Interviewer: The target is the THUMP domain of Methanocaldococcus jannaschii tRNA (guanine(6)-N2)-methyltransferase: KLIPKINYLSRTIERMNILLHREEIPNIALDDIYKRVYNIDWTEWIKENQSFAIRPLRAGEHNFTSIDIGRVAGEAVIKSYQRDKNIRLKVNLDEPDVIVRVEVIFDELIVGIDT

The starting nanobody, numbered sequentially, is: EVQLVESGGGVVQPGGSLRLSCAASGFTISTSEMYWYRQAAGIERELIASIDIGGYTTYVDSVKGRFTISRDNSENTMYLQMNSLRAEDTGLYYCAKSAGLFGFDPSGRFIGGIVWGQGTLVTVSS

Predicted structure:
């Protein structure tokens, strides 16, 4: 049984601690995800001594998986932080200080953090 | 403890059918993106089908129209119905789920949590 987009959006927004970006992108592709995540000011949300990890989520018909989202989003956060601070952020999958949620629900990109 | 247990593999003639099962425990399958991968001898595992938390499915071109991924939430079980089997479909078939967190290690290698089953062997030969 297919679950409507609105039910997903309501539930995912309720679960995020902080919503950073929400945008409907027709025919959303991995490059669209990279660009938007890259352009978020991660220095406002992740301190230099903190670690992070990506928690991707995908619902709907796409030519990519949530694993692909994790790859492009993780790279975007790292590169964005390096651009702004000339530091490569630490990643910790066991006990991350900041979890970056990157979710693609149909054509909607939603980026947030849990701390 | 999260576990994925595949079954239903075997030997089948070209043109035949098999149904693979993936029994999940330790989590509810409808809360996770689920996958079928296959691995032929000497080749890396390849994603062949996925089903997301909303029930939307994807397939690689080589299996479209022949394979169907599905799940039964009341049995906490995912399936792969394989029809019109060909010799090139021979391989070890794995079910998998996303374990949630992804990143890059210090050397730049992409790392992330995927939970794998043990695999079930499918052999297509006459």
């Amino acid at each position: 049984k297919l679950i409507p987009k609105i039910n997903y959006l309501s539930r995912t927004i309720e679960r995020m601690n902080i919503l950073l970006h929400r945008e409907e992108i027709p025919n959303i592709a991995l490059d669209d995800i990279y660009k938007r995540v890259y352009n978020i000011d991660w220095t406002e949300w992740i301190k230099e001594n903190q670690s992070f990890a990506i928690r991707p989520l995908r619902a709907g018909e796409h030519n990519f998986t949530s694993i692909d989202i994790g790859r492009v989003a993780g790279e975007a956060v790292i590169k964005s932080y390096q651009r702004d601070k000339n530091i490569r952020l630490k990643v910790n999958l066991d006990e991350p200080d900041v979890i970056v949620r990157v979710e693609v629900i149909f054509d909607e990109l939603i980026v947030g953090i849990d701390t | 403890e999260v576990q994925l247990v595949e079954s239903g593999g075997g030997v089948v003639q070209p043109g035949g059918s098999l149904r693979l099962s993936c029994a999940a425990s330790g989590f509810t399958i409808s809360t996770s993106e689920m996958y079928w991968y296959r691995q032929a001898a000497g080749i890396e595992r390849e994603l062949i089908a996925s089903i997301d938390i909303g029930g939307y499915t994807t397939y690689v071109d080589s299996v479209k129209g022949r394979f169907t991924i599905s799940r039964d939430n009341s049995e906490n079980t995912m399936y792969l119905q394989m029809n019109s089997l060909r010799a090139e479909d021979t391989g070890l078939y794995y079910c998998a789920k996303s374990a949630g967190l992804f990143g890059f290690d210090p050397s730049g290698r992409f790392i992330g949590g995927i939970v794998w089953g043990q695999g079930t062997l499918v052999t297509v030969s006459s």

Designer: All structures and binding outcomes here are computed predictions, untested by experiment.

Interviewer: What do L101F and F102R do in the binder's CDR3?

Designer: Predicted binding is greatly reduced. Phe102 had a backbone hydrogen bond with target Ile54 and lay against Pro56 and Ile67; arginine meets only Leu93. Phe101 leaves leucine's site for the target helix around Gly74, and the pose shifts, breaking CDR2 contacts. The original pair may hold the loop in register.

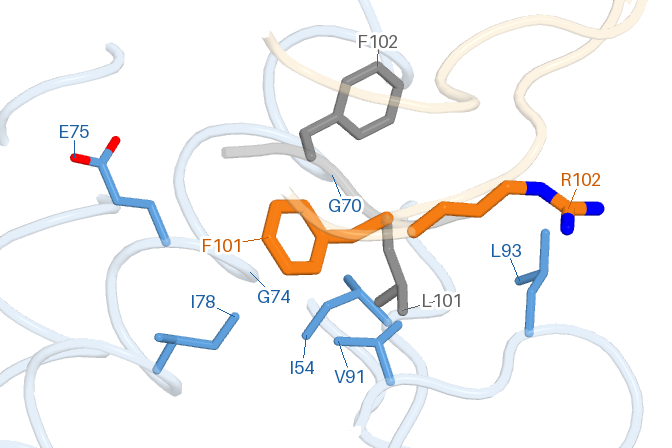
L101F and F102R near target Ile54, Gly74 and Leu93, with the old binder overlaid on the new pose, old side chains gray, new ones orange and target residues blue. Here and below, any dashes link polar atoms that lie close in one sampled model; the description keeps to bonds found in a majority of the models.

Interviewer: How about I53Y in CDR2 with G103V in CDR3?

Designer: The modelled interface deteriorates. Tyr53 trades a backbone hydrogen bond to target Tyr8 for a bond to Arg11, and Val103 settles against target Val91 and Leu93. However, binder Asp52 loses its salt bridge to target Arg58, which may outweigh the gains.

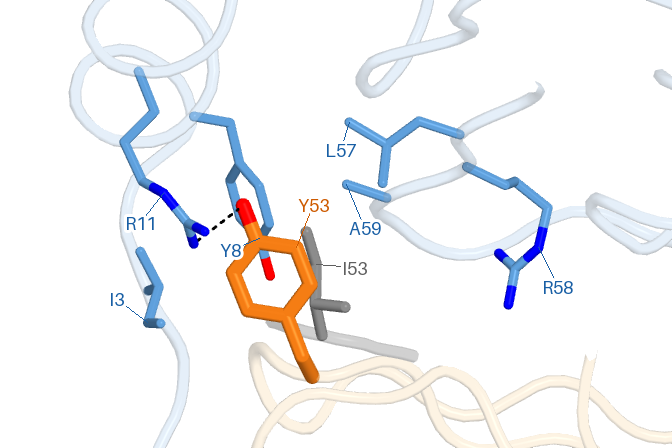
I53Y near target Ile3, Tyr8 and Arg11.

Interviewer: And G54A in CDR2 with G113K in CDR3?

Designer: Predicted binding is improved, making this the working design. Ala54 rests against target Tyr8, giving up glycine's backbone bonds to Ile3 and Tyr8. Where Gly113 had no stable partner, lysine reaches target Leu93 and forms a salt bridge with Asp94. That charge pairing plausibly helps, though neither change is isolated.

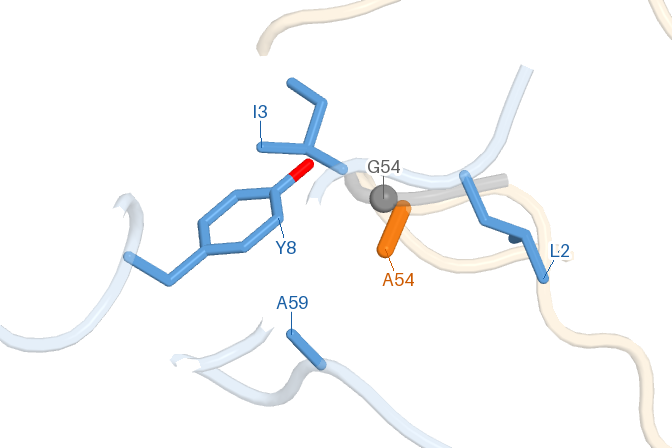
G54A near target Ile3 and Tyr8.

Interviewer: What follows from Y35M in CDR1 and S50D in CDR2?

Designer: Predicted binding is essentially unchanged, so neither is kept. Met35 still touches target Ile67 but lacks tyrosine's contact with Thr65 and hydrogen bond to Ser66. Asp50 turns a glancing contact with target Arg58 into a salt bridge, perhaps offsetting the loss.

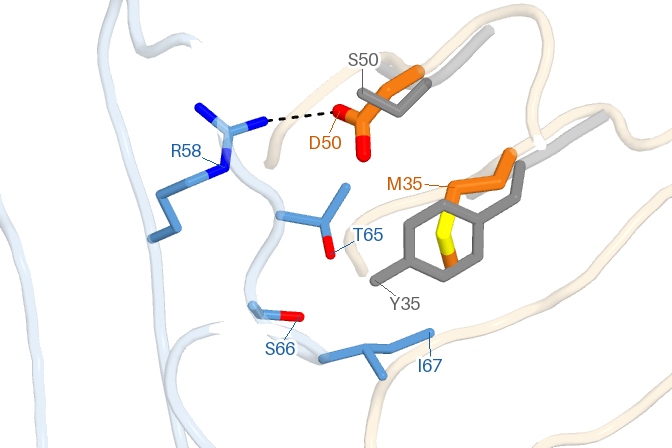
Y35M and S50D near target Arg58, Ser66 and Ile67.

Interviewer: What about I53N and A54K, both in CDR2?

Designer: The modelled interface deteriorates sharply. Ile53 lay against target Tyr8 and Leu57, whereas asparagine only grazes Arg58. Lys54 loses alanine's contact with target Tyr8 and finds no replacement. Polar side chains seem poorly suited to this largely hydrophobic patch.

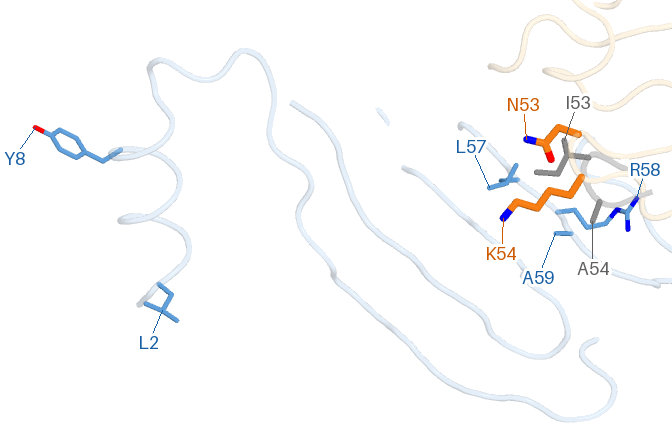
I53N and A54K near target Tyr8, Leu57 and Arg58.

Interviewer: How does a candidate with Y35L and, in CDR2, Y56V fare?

Designer: Predicted binding falls steeply. Leu35 keeps only target Thr65, having no hydroxyl to offer Ser66. Val56 retains target Gly60 and Glu61 but loses Leu2 and Phe106. Either shortened side chain could be responsible.

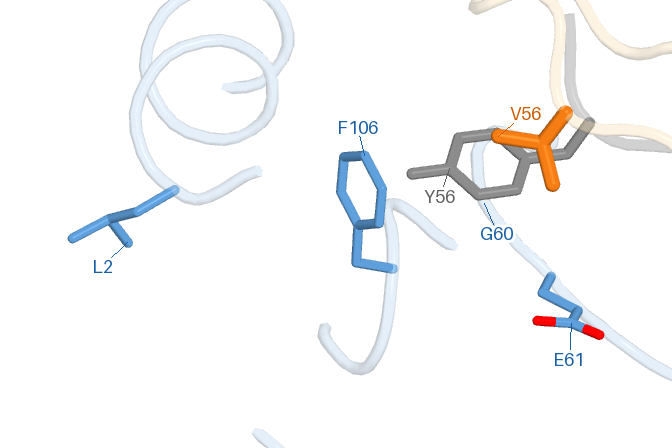
Y56V near target Leu2, Gly60, Glu61 and Phe106.

Interviewer: And E33N with Y35L, both in CDR1?

Designer: There is a large drop in predicted binding. Asn33 hydrogen-bonds to target Ser66 and the Arg58 backbone but, being neutral, cannot replace glutamate's salt bridge to Arg58. Leu35 merely brushes target Ile67. The lost charge may matter, but so may the lost tyrosine.

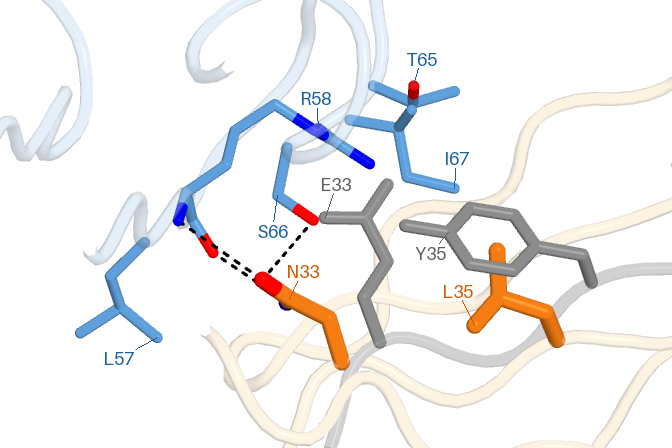
E33N and Y35L near target Arg58, Ser66 and Ile67.

Interviewer: What happens with L101Y and F110Q in CDR3?

Designer: Predicted binding is reduced. Tyr101 keeps leucine's target partners, Ala53, Arg55, Leu93 and Pro96, and adds Ile99. Gln110 holds target Arg71 but loses Ile67 and Gly70. The contacts point toward the missing phenylalanine, since a flat ring can lie close to a helix at a glycine.

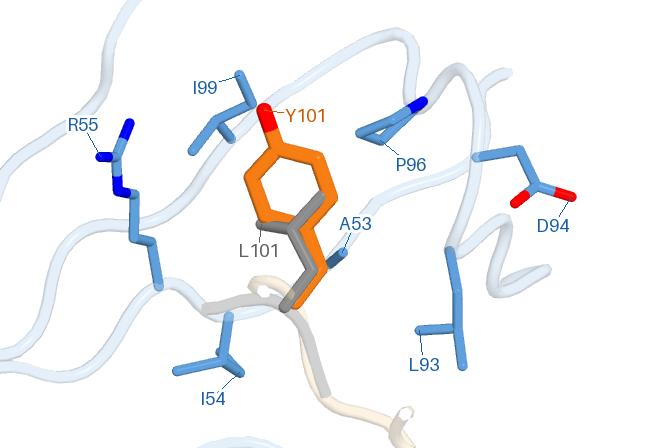
L101Y near target Ala53, Leu93, Pro96 and Ile99.

Interviewer: How about A54W with G100E in CDR3?

Designer: The modelled interface improves, and both enter the working design. Residue 54 of the binder switches from target Tyr8 to Ala59. Glu100 forms a salt bridge with target Arg55, which glycine hardly reached. These gains apparently outweigh lost contacts between binder Ile53, Tyr56 and Lys113 and target Tyr8, Leu2 and Leu93, respectively.

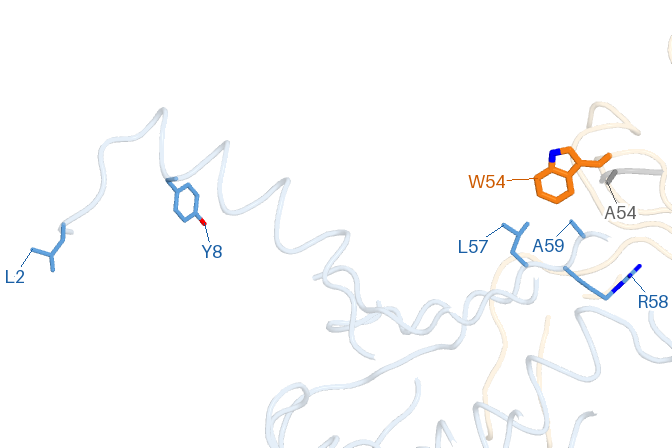
A54W near target Tyr8, Leu57 and Ala59.

Interviewer: What do W54A and, in CDR3, A99L do?

Designer: Predicted binding is much reduced. Ala54 only skims target Ala59, where tryptophan sat closely, and binder position 99 has no lasting target contact either way. The missing ring may explain this, or leucine may disturb its own loop, which the contacts cannot show.

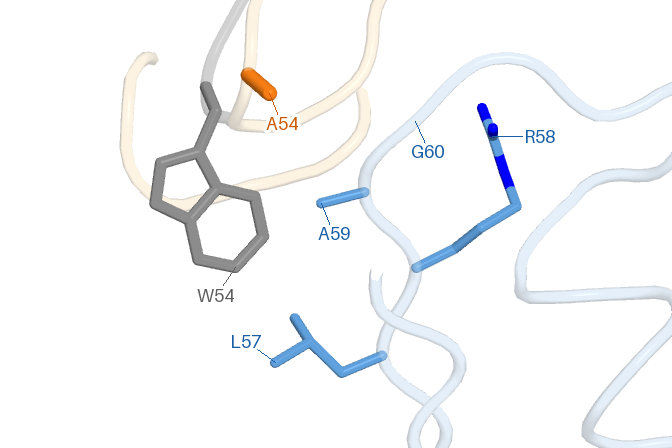
W54A near target Leu57 and Ala59.

Interviewer: And Y56N with F102Y?

Designer: The modelled interface holds about level, and the working design stays. Asn56 keeps target Gly60 but loses Phe106. Tyr102 preserves the backbone bond to target Ile54 and contacts with Pro56, Ile67 and Gly70, suggesting that either aromatic ring fits there.

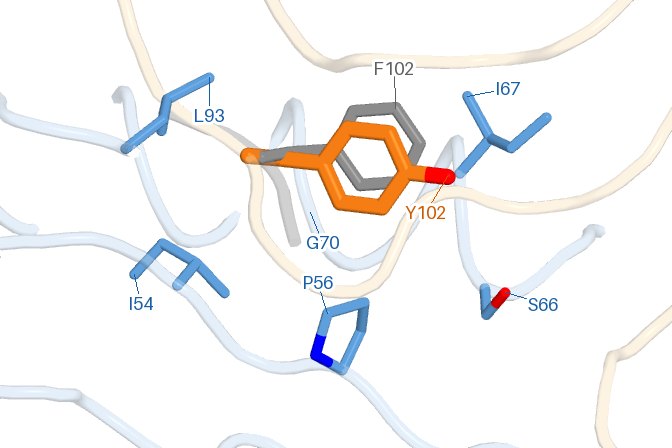
F102Y near target Ile54, Pro56 and Ile67.

Interviewer: What comes of T58S in CDR2 and S98A in CDR3?

Designer: The modelled interface deteriorates markedly. Ser58 gains a hydrogen bond to the target's His62 backbone. Ala98, lacking a hydroxyl, loses its bond to target Ser66, and binder Glu33 fits less closely against that same serine. This polar cluster may be sensitive to small losses, although T58S could contribute.

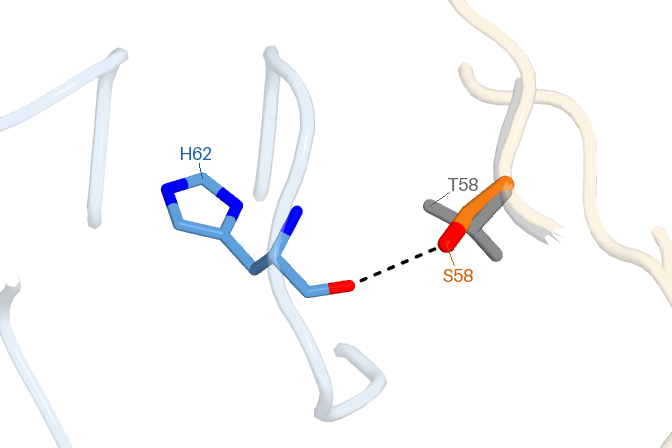
T58S near target His62, with the old binder overlaid on the new pose.

Interviewer: How does the candidate with E33L and F110E do?

Designer: Predicted binding is severely reduced, and no reliable pose emerges, so new contacts are unknown. Leucine cannot reproduce Glu33's bonds to target Arg58 and Ser66, while glutamate puts a charge where Phe110 covered target Ile67 and Gly70. Both look like chemical mismatches.

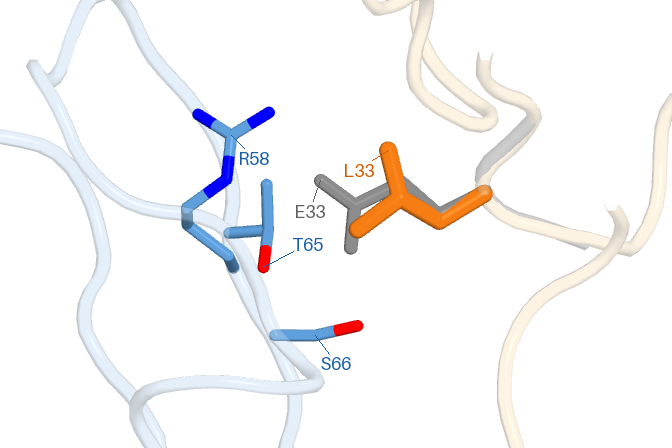
E33L near target Arg58, Thr65 and Ser66, with the variant overlaid on the earlier design's pose.

Interviewer: What about T58Q with E100Y?

Designer: Predicted binding is improved, and the working design takes both. Threonine only brushed the target; the longer Gln58 lies along target Glu61 and His62 and hydrogen-bonds to the backbones of His62, Asn63 and Phe64. Tyr100 gives up the salt bridge to target Arg55 but stays against it and bonds to it through its own backbone. Glutamine's reach and amide seem to suit that loop, though either change may drive the gain.

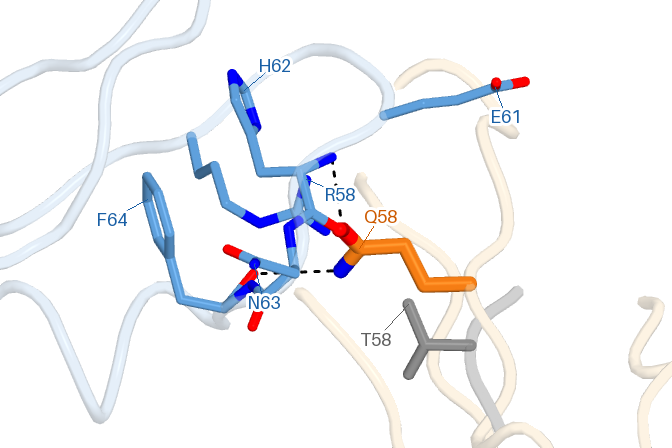
T58Q near target His62, Asn63 and Phe64.

Interviewer: And Y56D with G112L in CDR3?

Designer: The modelled interface deteriorates drastically, leaving the pose uncertain. Tyr56 touched target Lys1, Gly60, Glu61 and Phe106, and aspartate might be repelled by Glu61. Gly112 scarcely met target Leu93, but leucine could crowd or stiffen CDR3. Both explanations are tentative.

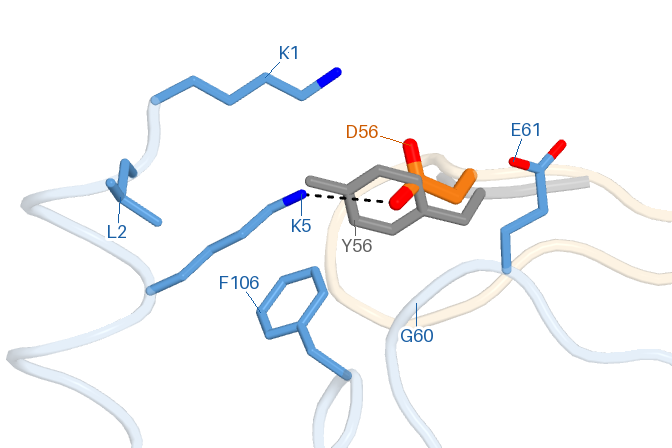
Y56D near target Lys1, Gly60, Glu61 and Phe106.

Interviewer: Which design is best overall?

Designer: The one carrying G54W, T58Q, G100Y and G113K. Its interface is confidently modelled, and predicted binding is greatly improved over the start: EVQLVESGGGVVQPGGSLRLSCAASGFTISTSEMYWYRQAAGIERELIASIDIWGYTQYVDSVKGRFTISRDNSENTMYLQMNSLRAEDTGLYYCAKSAYLFGFDPSGRFIGKIVWGQGTLVTVSS

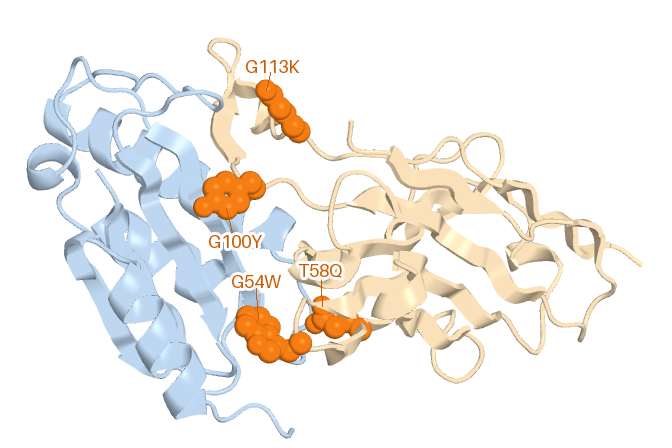
The final complex, with the target pale blue, the binder pale orange and side chains that differ from the start as orange spheres.

Interviewer: What does this target want from a binder?

Designer: The predictions favor a hydrophobic CDR3. Leu101 and Ile111 meet target Leu93, an aromatic residue at 102 pairs its backbone with target Ile54, and Phe104, Phe110 and Ile114 cover the target helix from Ile67 to Ile78. In CDR2, they favor Trp54, which ends up against target Ile3, Tyr8, Leu57 and Ala59.

They also favor well-placed polar groups: Glu33 for target Arg58; Glu33, Tyr35 and Ser98 for target Ser66; Gln58 for the target backbone from His62 to Phe64; and Lys113 for target Asp94. Binder position 100 seems to benefit from reaching target Arg55, with or without a charge.

Because the changes come in pairs, individual blame is uncertain. Still, the predictions disfavor candidates that strip the polar cluster around target Ser66, put polar side chains at binder position 53 or 110, or introduce Lys54, Asp56 or Arg102.